# Side-chain replacements in a nanobody against a salmonid pyrin domain-containing protein

The target was a pyrin domain-containing protein from Salmoninae.

Target sequence, possibly a single domain of the protein: MVISSAQLLNIMEDLDSDGLKRFQWFLTQGVLNDYPPIPKSLLENRDRMDTVDKMVQSYRLDGAVTITLKILEKMNQNSLAGKLKKYI

Starting nanobody, numbered sequentially along the chain: QVQLVESGGGMVQPGGSLRLSCAASGFISDNTWESWVRRAPGKGPEWVSVINVQTGAISYADSVEGRFTISRDNAKNTLYLQMNSLKPEDTALYYCARWIITRRGPKKYWGQGTQVTVSS

Modelled complex:
């Protein structure tokens, strides 16, 4: 039932470069009222692994998974959101 | 219990400065964030600035970056917002907030707000 950082990274690796940029943008914008935004400087030019690490540092693993699911849904990445839901 | 009390609001002319304070008490975890959020008339809440209590990481909204400075006095458990070069569009009710990130999700605590009015 508990997803790992590696499993979260596998989800993130299916985003293309434009998708990663949009995902990171959502993390910085405070559009997720339940969680504080991640500072832009921590995500600028960072890869998928760094992004997962920053989410886990900022939100714990449980929060990182919740945030990832919410952002994927906002991005209409419904197939990838569904893949993540199977781990939960 | 977490309590947050804002002060320092008031009326100021454009270009002026104000310093807001938030006296905070209660539980702080190893992953706690504090922030300033504002609500202008007829608009929804807009985050202004955030600081991680443990790491000191700081972020600003684009609209205030370069003009506002968030800081925290850990000995006094007090959060500050120095607001310089104030504009009429900065007029809002400013709230102090604390997020404590737990395994069950974030727990959010809000103050009651302090009014800032910028007018000529």
């Amino acid at each position: 039932m508990v997803i790992s950082s590696a499993q979260l990274l596998n989800i993130m690796e299916d985003l293309d470069s434009d998708g990663l940029k949009r995902f990171q943008w959502f993390l910085t914008q405070g559009v997720l009222n339940d969680y504080p935004p991640i500072p832009k400087s921590l995500l600028e030019n960072r890869d998928r692994m760094d992004t997962v690490d920053k989410m886990v540092q900022s939100y714990r693993l449980d929060g990182a998974v919740t945030i990832t699911l919410k952002i994927l849904e906002k991005m209409n990445q419904n197939s990838l959101a569904g893949k993540l839901k199977k781990y939960i | 219990q977490v309590q947050l009390v804002e002060s320092g609001g008031g009326m100021v002319q454009p270009g002026g400065s104000l310093r807001l304070s938030c006296a905070a008490s209660g539980f702080i975890s190893d992953n706690t964030w504090e922030s300033w959020v504002r609500r202008a008339p007829g608009k929804g809440p807009e985050w202004v600035s955030v600081i991680n209590v443990q790491t000191g990481a700081i972020s600003y909204a684009d609209s205030v970056e370069g003009r506002f400075t968030i800081s925290r006095d850990n000995a006094k458990n007090t959060l500050y917002l120095q607001m310089n070069s104030l504009k009429p569009e900065d007029t809002a009710l400013y709230y102090c907030a604390r997020w404590i990130i737990t395994r069950r999700g974030p727990k959010k605590y809000w103050g009651q707000g302090t009014q800032v009015t910028v007018s000529s």

All structures and binding effects described here were predicted by computation, and none was measured.

## Round 1: T102D

Put simply, T102D left the binder's predicted hold on the target about as it was. Thr102, in the binder's CDR3 loop, only grazed target Arg60. Aspartate brought a negative charge near that arginine but formed no salt bridge, making only faint contact with target Arg60 and Asp62. Elsewhere, binder Lys108 lost its salt bridge to target Asp34. The starting design remained the running best.

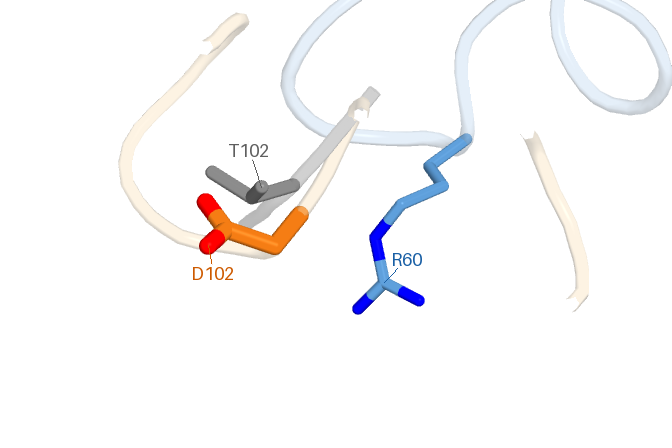
T102D beside target Arg60, with the old side chain in gray, the new one in orange and the target in blue. Here and below, any dashes link polar atoms that lie close in one sampled model; only those that persist from model to model count as bonds in the text.

## Round 2: T102S

With T102S made, the binder was predicted to bind about equally well. Serine kept the hydroxyl of threonine but lacked its methyl group, and it merely brushed target Arg60 and Asp62. The salt bridge from binder Lys108 to target Asp34 again disappeared. Position 102 seemed to contribute little, and the replacement was not kept.

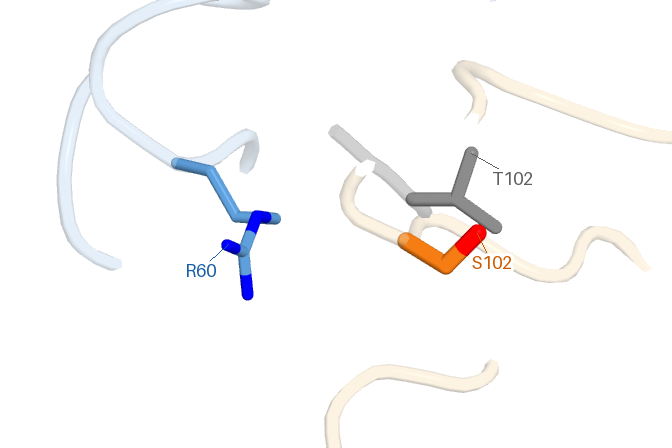
T102S, shown with target Arg60.

## Round 3: S59G

The takeaway for S59G was that predicted binding improved. Ser59, in CDR2, had rested against target Pro39, whereas glycine, which has no side chain, hardly reached it. Binder Trp33 now gained contact with that proline, while the salt bridge from binder Lys108 to target Asp34 was lost.

Removing the serine side chain may have let Pro39 settle closer to the tryptophan, whose flat aromatic face is a good partner for a proline ring. S59G was carried forward in the new running best.

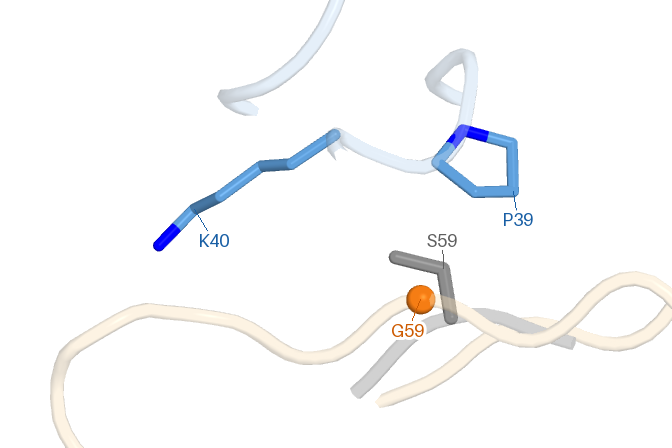
S59G, shown with target Pro39 and Lys40.

## Round 4: R103A

With R103A in place, the modelled binder plausibly bound much as the running best did. Arg103, in CDR3, had lain against target Arg60, putting two positive charges close together. Alanine removed that pairing but made only glancing contact with target Arg60 and Asp62. Relief of repulsion may have offset the lost contact, or both may have mattered little. Arg103 was retained.

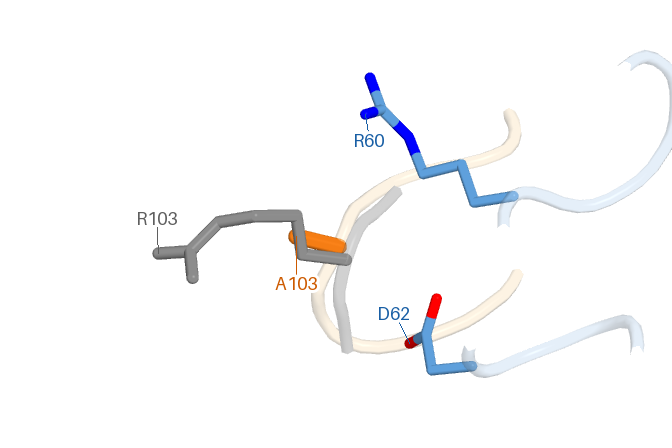
R103A, shown with target Arg60 and Asp62.

## Round 5: G59I

In short, G59I was predicted to make the binder stick far less tightly. Binder Gly59 had made only slight contact with target Pro39. With isoleucine there, the complex could not be modelled reliably, so no new contacts could be assigned. A bulky, branched side chain probably did not fit where even serine had been less favorable than glycine. Gly59 stayed.

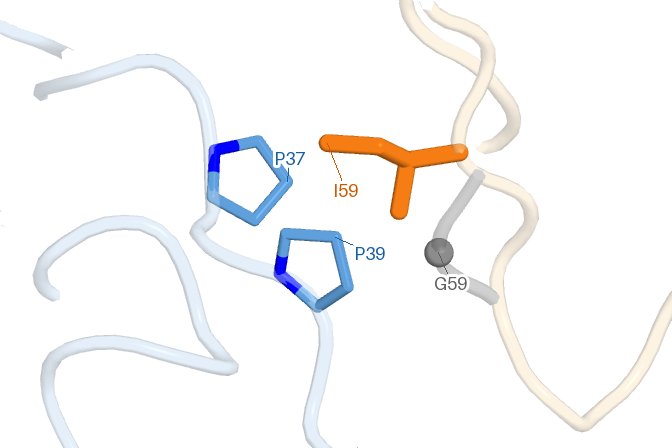
G59I, shown with target Pro37 and Pro39.

## Round 6: I101T

When I101T was made, the binder was expected to bind worse. Ile101, in CDR3, had nestled against target Tyr59 and Arg60, but the threonine variant gave no dependable binding arrangement. Threonine is smaller and more polar than isoleucine, so it may have been a poorer partner for the tyrosine ring and the hydrocarbon stem of the arginine. The running best kept Ile101.

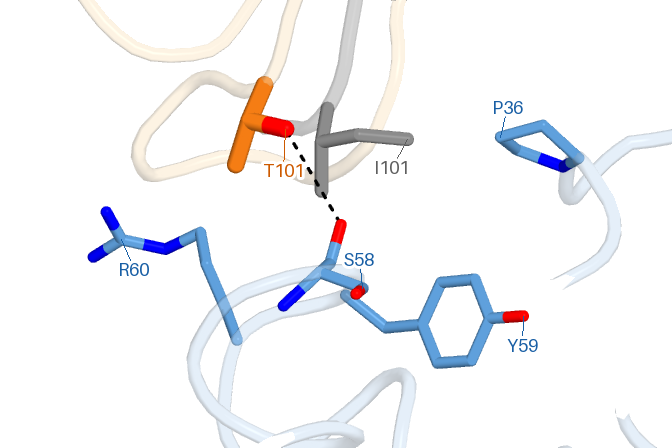
I101T, shown with target Pro36, Ser58, Tyr59 and Arg60.

## Round 7: E34D

For E34D, the result was that computed binding held steady. Neither Glu34, in the binder's CDR1, nor the aspartate replacing it made any lasting contact with the target. Shortening this side chain while keeping its charge apparently left the interface undisturbed. The replacement was set aside.

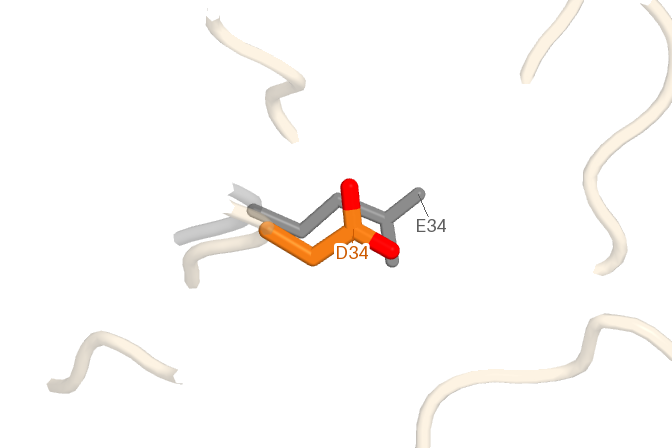
E34D, with no target residue close enough to be drawn.

## Round 8: R103Y

Carrying R103Y, the binder plausibly bound about the same, according to the prediction. Tyrosine removed the positive charge of binder Arg103 from beside target Arg60, and an aromatic ring can in principle stack with an arginine. Here, however, it only skimmed target Arg60 and Asp62, giving up the closer contact that Arg103 had made. The running best was unchanged.

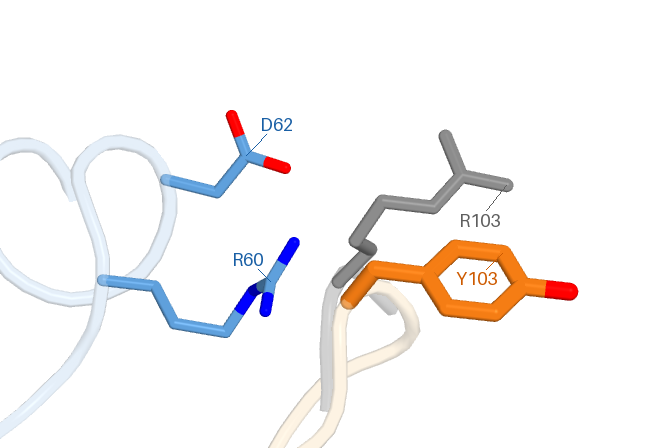
R103Y, shown with target Arg60 and Asp62.

## Round 9: A57W

Put simply, A57W made the modelled binder stick more tightly. Ala57, in CDR2, had scarcely reached target Pro39 and Leu42. Tryptophan extended far enough to lie against target Leu42 and Gln57, both in helices, and binder Ile101 gained contact with target Pro36.

The broad indole ring probably covered surface that a methyl group had left open, including the nonpolar side chain of Leu42. The running best became S59G+A57W.

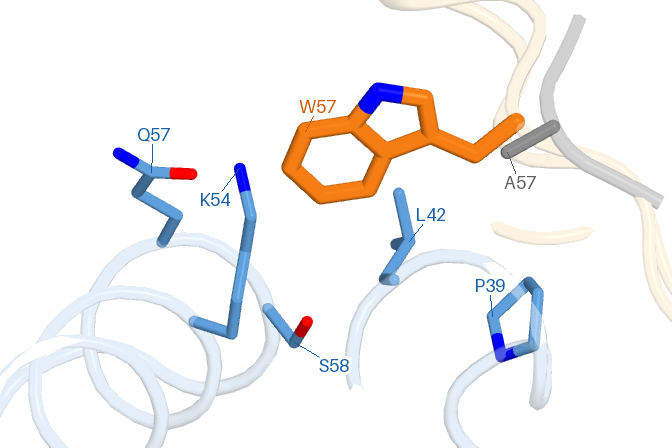
A57W, shown with target Pro39, Leu42, Lys54, Gln57 and Ser58.

## Round 10: T102S

When T102S was made in this newer background, the binder was predicted to bind equally well. Binder Thr102 had light contact with target Arg60, and serine had similarly light contact with target Arg60 and Asp62. Binder Ile101 lost its contact with target Pro36, without an evident net cost. Thr102 was retained.

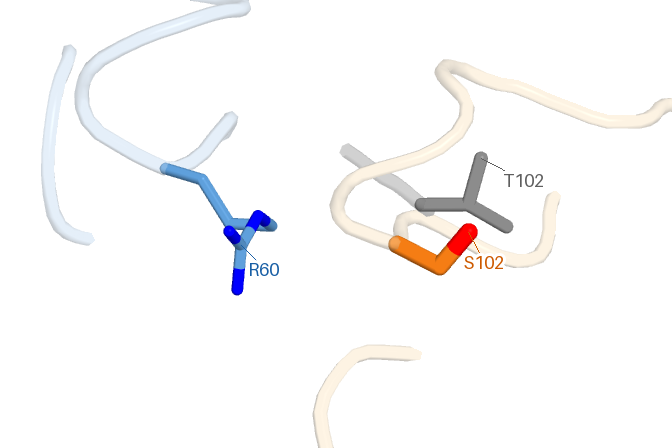
Close-up of T102S with target Arg60.

## Round 11: G59H

The takeaway for G59H was that predicted binding deteriorated sharply. Binder Gly59 had sat at the edge of contact with target Pro39, and the histidine variant could not be placed on the target with confidence. Histidine and isoleucine differ greatly in chemistry, so their similar outcomes pointed to bulk as the likely problem. The running best kept Gly59.

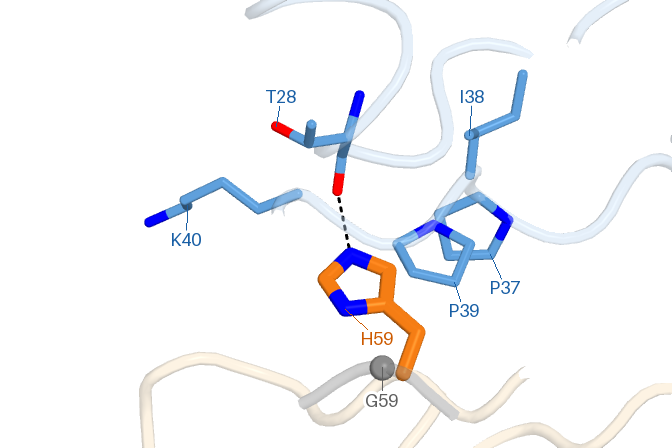
G59H, shown with target Thr28, Pro37, Ile38, Pro39 and Lys40.

## Round 12: P106I

With P106I in place, the modelled binder plausibly bound worse. Pro106, in CDR3, had leaned on target Asp34 and Tyr35, and isoleucine kept only the contact with Tyr35. Binder Trp99 gained a hydrogen bond to the backbone of target Asp34, but binder Ile101 lost contact with target Pro36.

Proline restricts backbone movement, so it may have helped hold CDR3 against this target loop as well as supplying contact of its own. The new hydrogen bond apparently did not compensate, and Pro106 stayed.

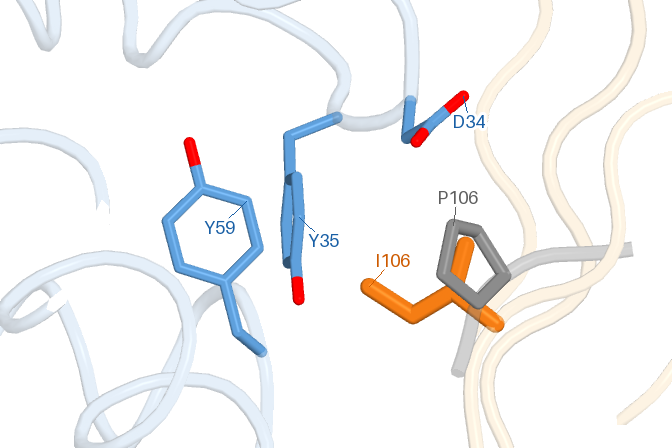
P106I, shown with target Asp34, Tyr35 and Tyr59.

## Round 13: W99T

In short, W99T was predicted to make the binder stick more tightly. Trp99, in CDR3, had pressed against target Asp34, Tyr35 and Pro36, whereas threonine only brushed Asp34 and Pro36.

The contacts did not explain the improvement. One possibility was that the large ring had been accommodated at some cost in crowding or loop strain, which a smaller residue avoided. The running best became S59G+A57W+W99T.

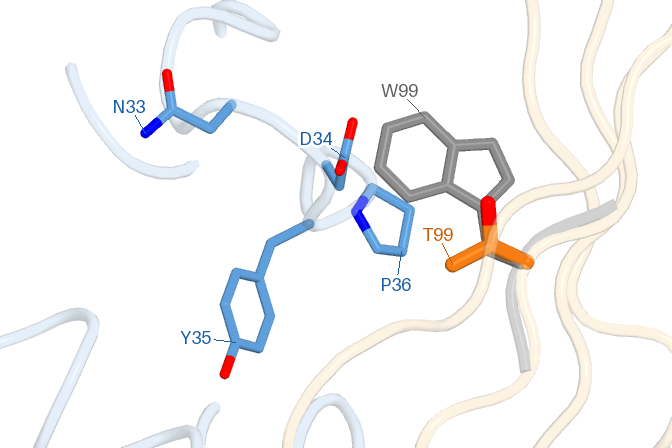
W99T, shown with target Asn33, Asp34, Tyr35 and Pro36.

## Round 14: I101L

Once I101L was made, the binder was expected to bind worse. Binder Ile101 had fitted against target Pro36, Tyr59 and Arg60. Leucine kept Tyr59 and Arg60 but met target Tyr35 in place of Pro36.

These two side chains are equal in size and both hydrophobic, but they branch at different carbons. Together with I101T, this suggested that the site favored both the shape and the nonpolar character of isoleucine. Ile101 was retained.

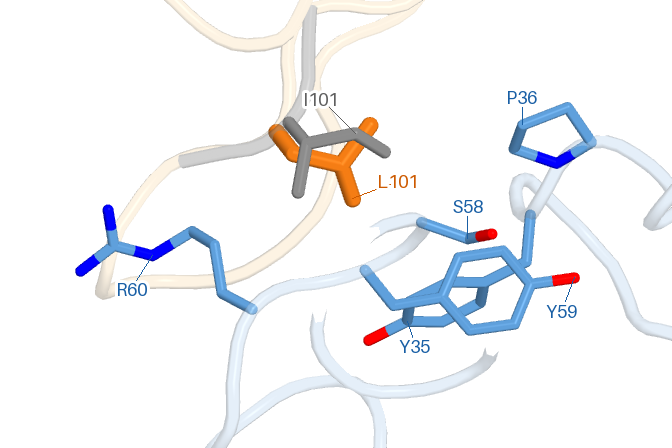
I101L, shown with target Tyr35, Pro36, Ser58, Tyr59 and Arg60.

## Round 15: W57A

For W57A, the result was that computed binding deteriorated. In the running best, binder Trp57 spanned target Leu42, Lys54 and Gln57. Restoring the original alanine left only faint contact with target Pro39 and Leu42. The reversal indicated that the large ring still contributed after CDR3 had been altered, and Trp57 stayed.

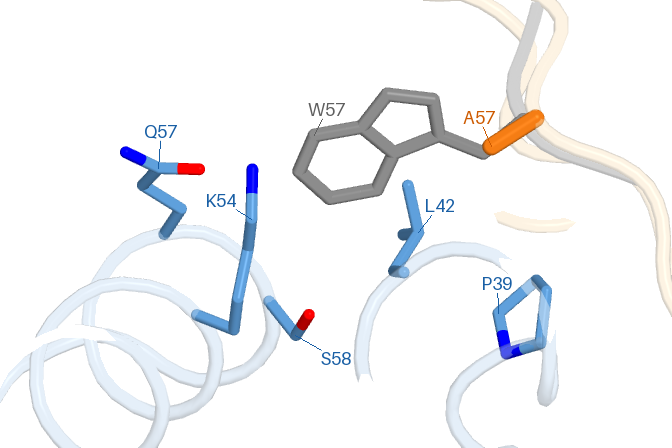
W57A, shown with target Pro39, Leu42, Lys54, Gln57 and Ser58.

## Round 16: R103S

Carrying R103S, the modelled binder plausibly bound as before. The close approach of binder Arg103 to the like-charged target Arg60 gave way to marginal contact with target Arg60 and Asp62. A small polar residue thus behaved like alanine and tyrosine, suggesting a tolerant position. The replacement was not carried forward.

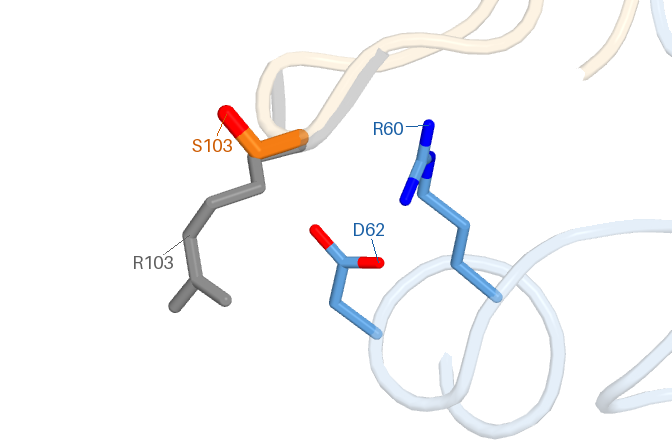
R103S, shown with target Arg60 and Asp62.

## Round 17: W33L

Put simply, W33L made the binder's predicted hold far weaker. Trp33, in CDR1, had lain against target Pro36, Pro39 and Ser58 and formed a hydrogen bond to the Ser58 backbone. Leucine, whose side chain cannot donate such a bond, met target Pro36 and Tyr59, and the binder shifted on the target.

In the shifted complex, binder Asn31 lost its hydrogen bonds to the backbone of target Gln57 and Ser58, bonding instead to that of Tyr59. Binder Trp57 also lost contact with target Leu42. Binder Asp30 gained a backbone hydrogen bond to target Arg60 but came close to the like-charged target Asp62. These widespread changes suggested that Trp33 helped to position the whole interface, and it was retained.

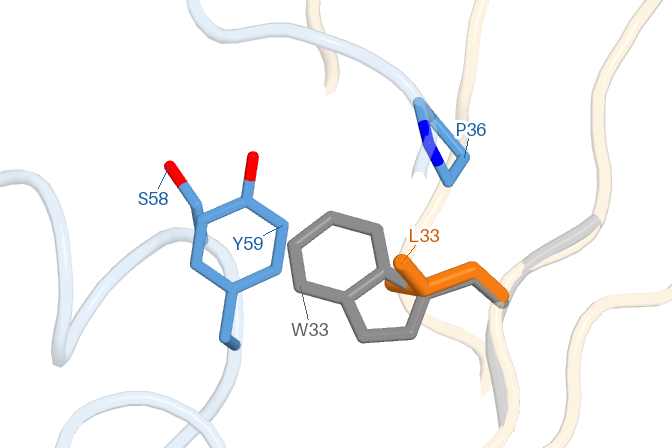
W33L, with the old binder laid onto the new pose and target Pro36, Ser58 and Tyr59 drawn.

## Round 18: W57S

With W57S made, the binder was predicted to bind worse. Serine gave up the contacts of binder Trp57 with target Leu42, Lys54 and Gln57 and only grazed target Pro39 and Leu42. Binder Trp33 also lost its hydrogen bond to the backbone of target Ser58. Like alanine, serine was probably too short to cover this helical surface. The running best kept Trp57.

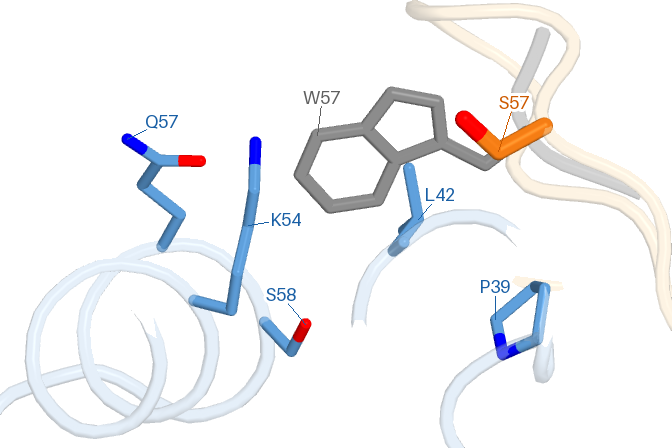
W57S, shown with target Pro39, Leu42, Lys54, Gln57 and Ser58.

## Round 19: R103A

The takeaway for R103A, now made alongside Trp57 and Thr99 in the binder, was that predicted binding held steady. Alanine again exchanged close contact with target Arg60 for a light touch on target Arg60 and Asp62. Removing the like-charge pair brought no net benefit in this background either, and Arg103 stayed.

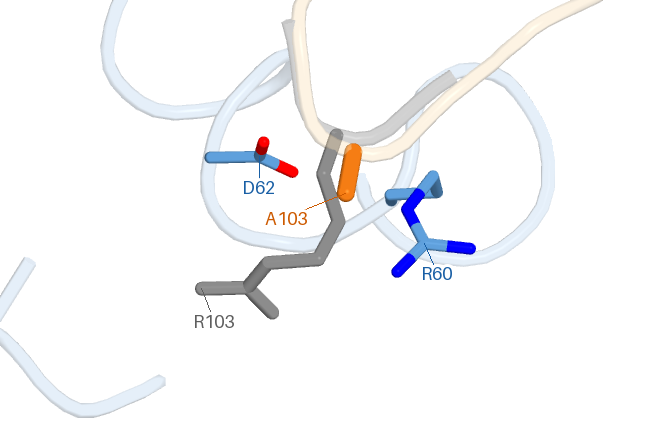
Close-up of R103A with target Arg60 and Asp62.

## The final design: A57W+S59G+W99T

The best design overall carried A57W+S59G+W99T. It was predicted to bind far better than the starting nanobody, and its interface was modelled with confidence.

Final sequence: QVQLVESGGGMVQPGGSLRLSCAASGFISDNTWESWVRRAPGKGPEWVSVINVQTGWIGYADSVEGRFTISRDNAKNTLYLQMNSLKPEDTALYYCARTIITRRGPKKYWGQGTQVTVSS

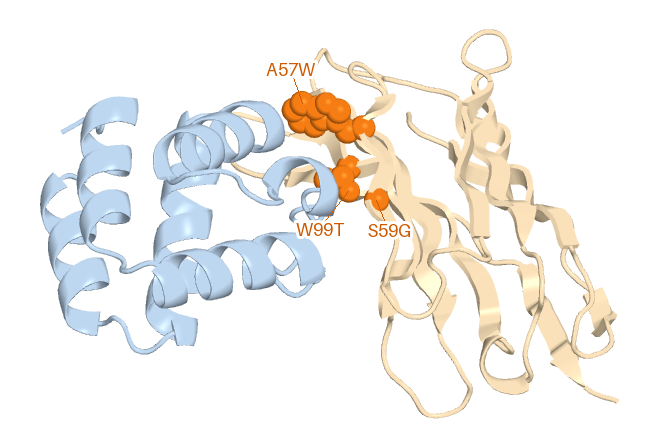
The whole final complex, with the target in pale blue, the binder in pale orange and the A57W+S59G+W99T replacements as orange spheres.

## What this target wanted from a binder

The predictions favored an interface built around binder Trp33, Trp57 and Ile101. Trp33 supplied an aromatic face for target Pro36 and Pro39 and a hydrogen bond to the target Ser58 backbone. Trp57 had the reach to cover target Leu42, Lys54 and Gln57. Ile101 offered a nonpolar, beta-branched shape to target Pro36, Tyr59 and Arg60. Around them, the predictions favored glycine at binder position 59, threonine over tryptophan at 99, and proline at 106, against target Asp34 and Tyr35.

In the final model, binder Asn31 also formed hydrogen bonds to the backbone of target Gln57 and Ser58. From the binder's framework, Trp47 rested on target Pro37, while Asp62 and Glu65 formed salt bridges with target Lys40. These binder residues were never replaced, so their importance remained untested. The replacements tried at binder positions 34, 102 and 103 made little predicted difference.

The predictions weighed most heavily against bulk at binder position 59 and leucine at 33. They also disfavored small residues at 57, threonine or leucine at 101, and isoleucine at 106. The preferred size therefore depended on the site: a large side chain at 57, facing the target's helices, and little or none at 59 and 99, facing its proline-rich loop.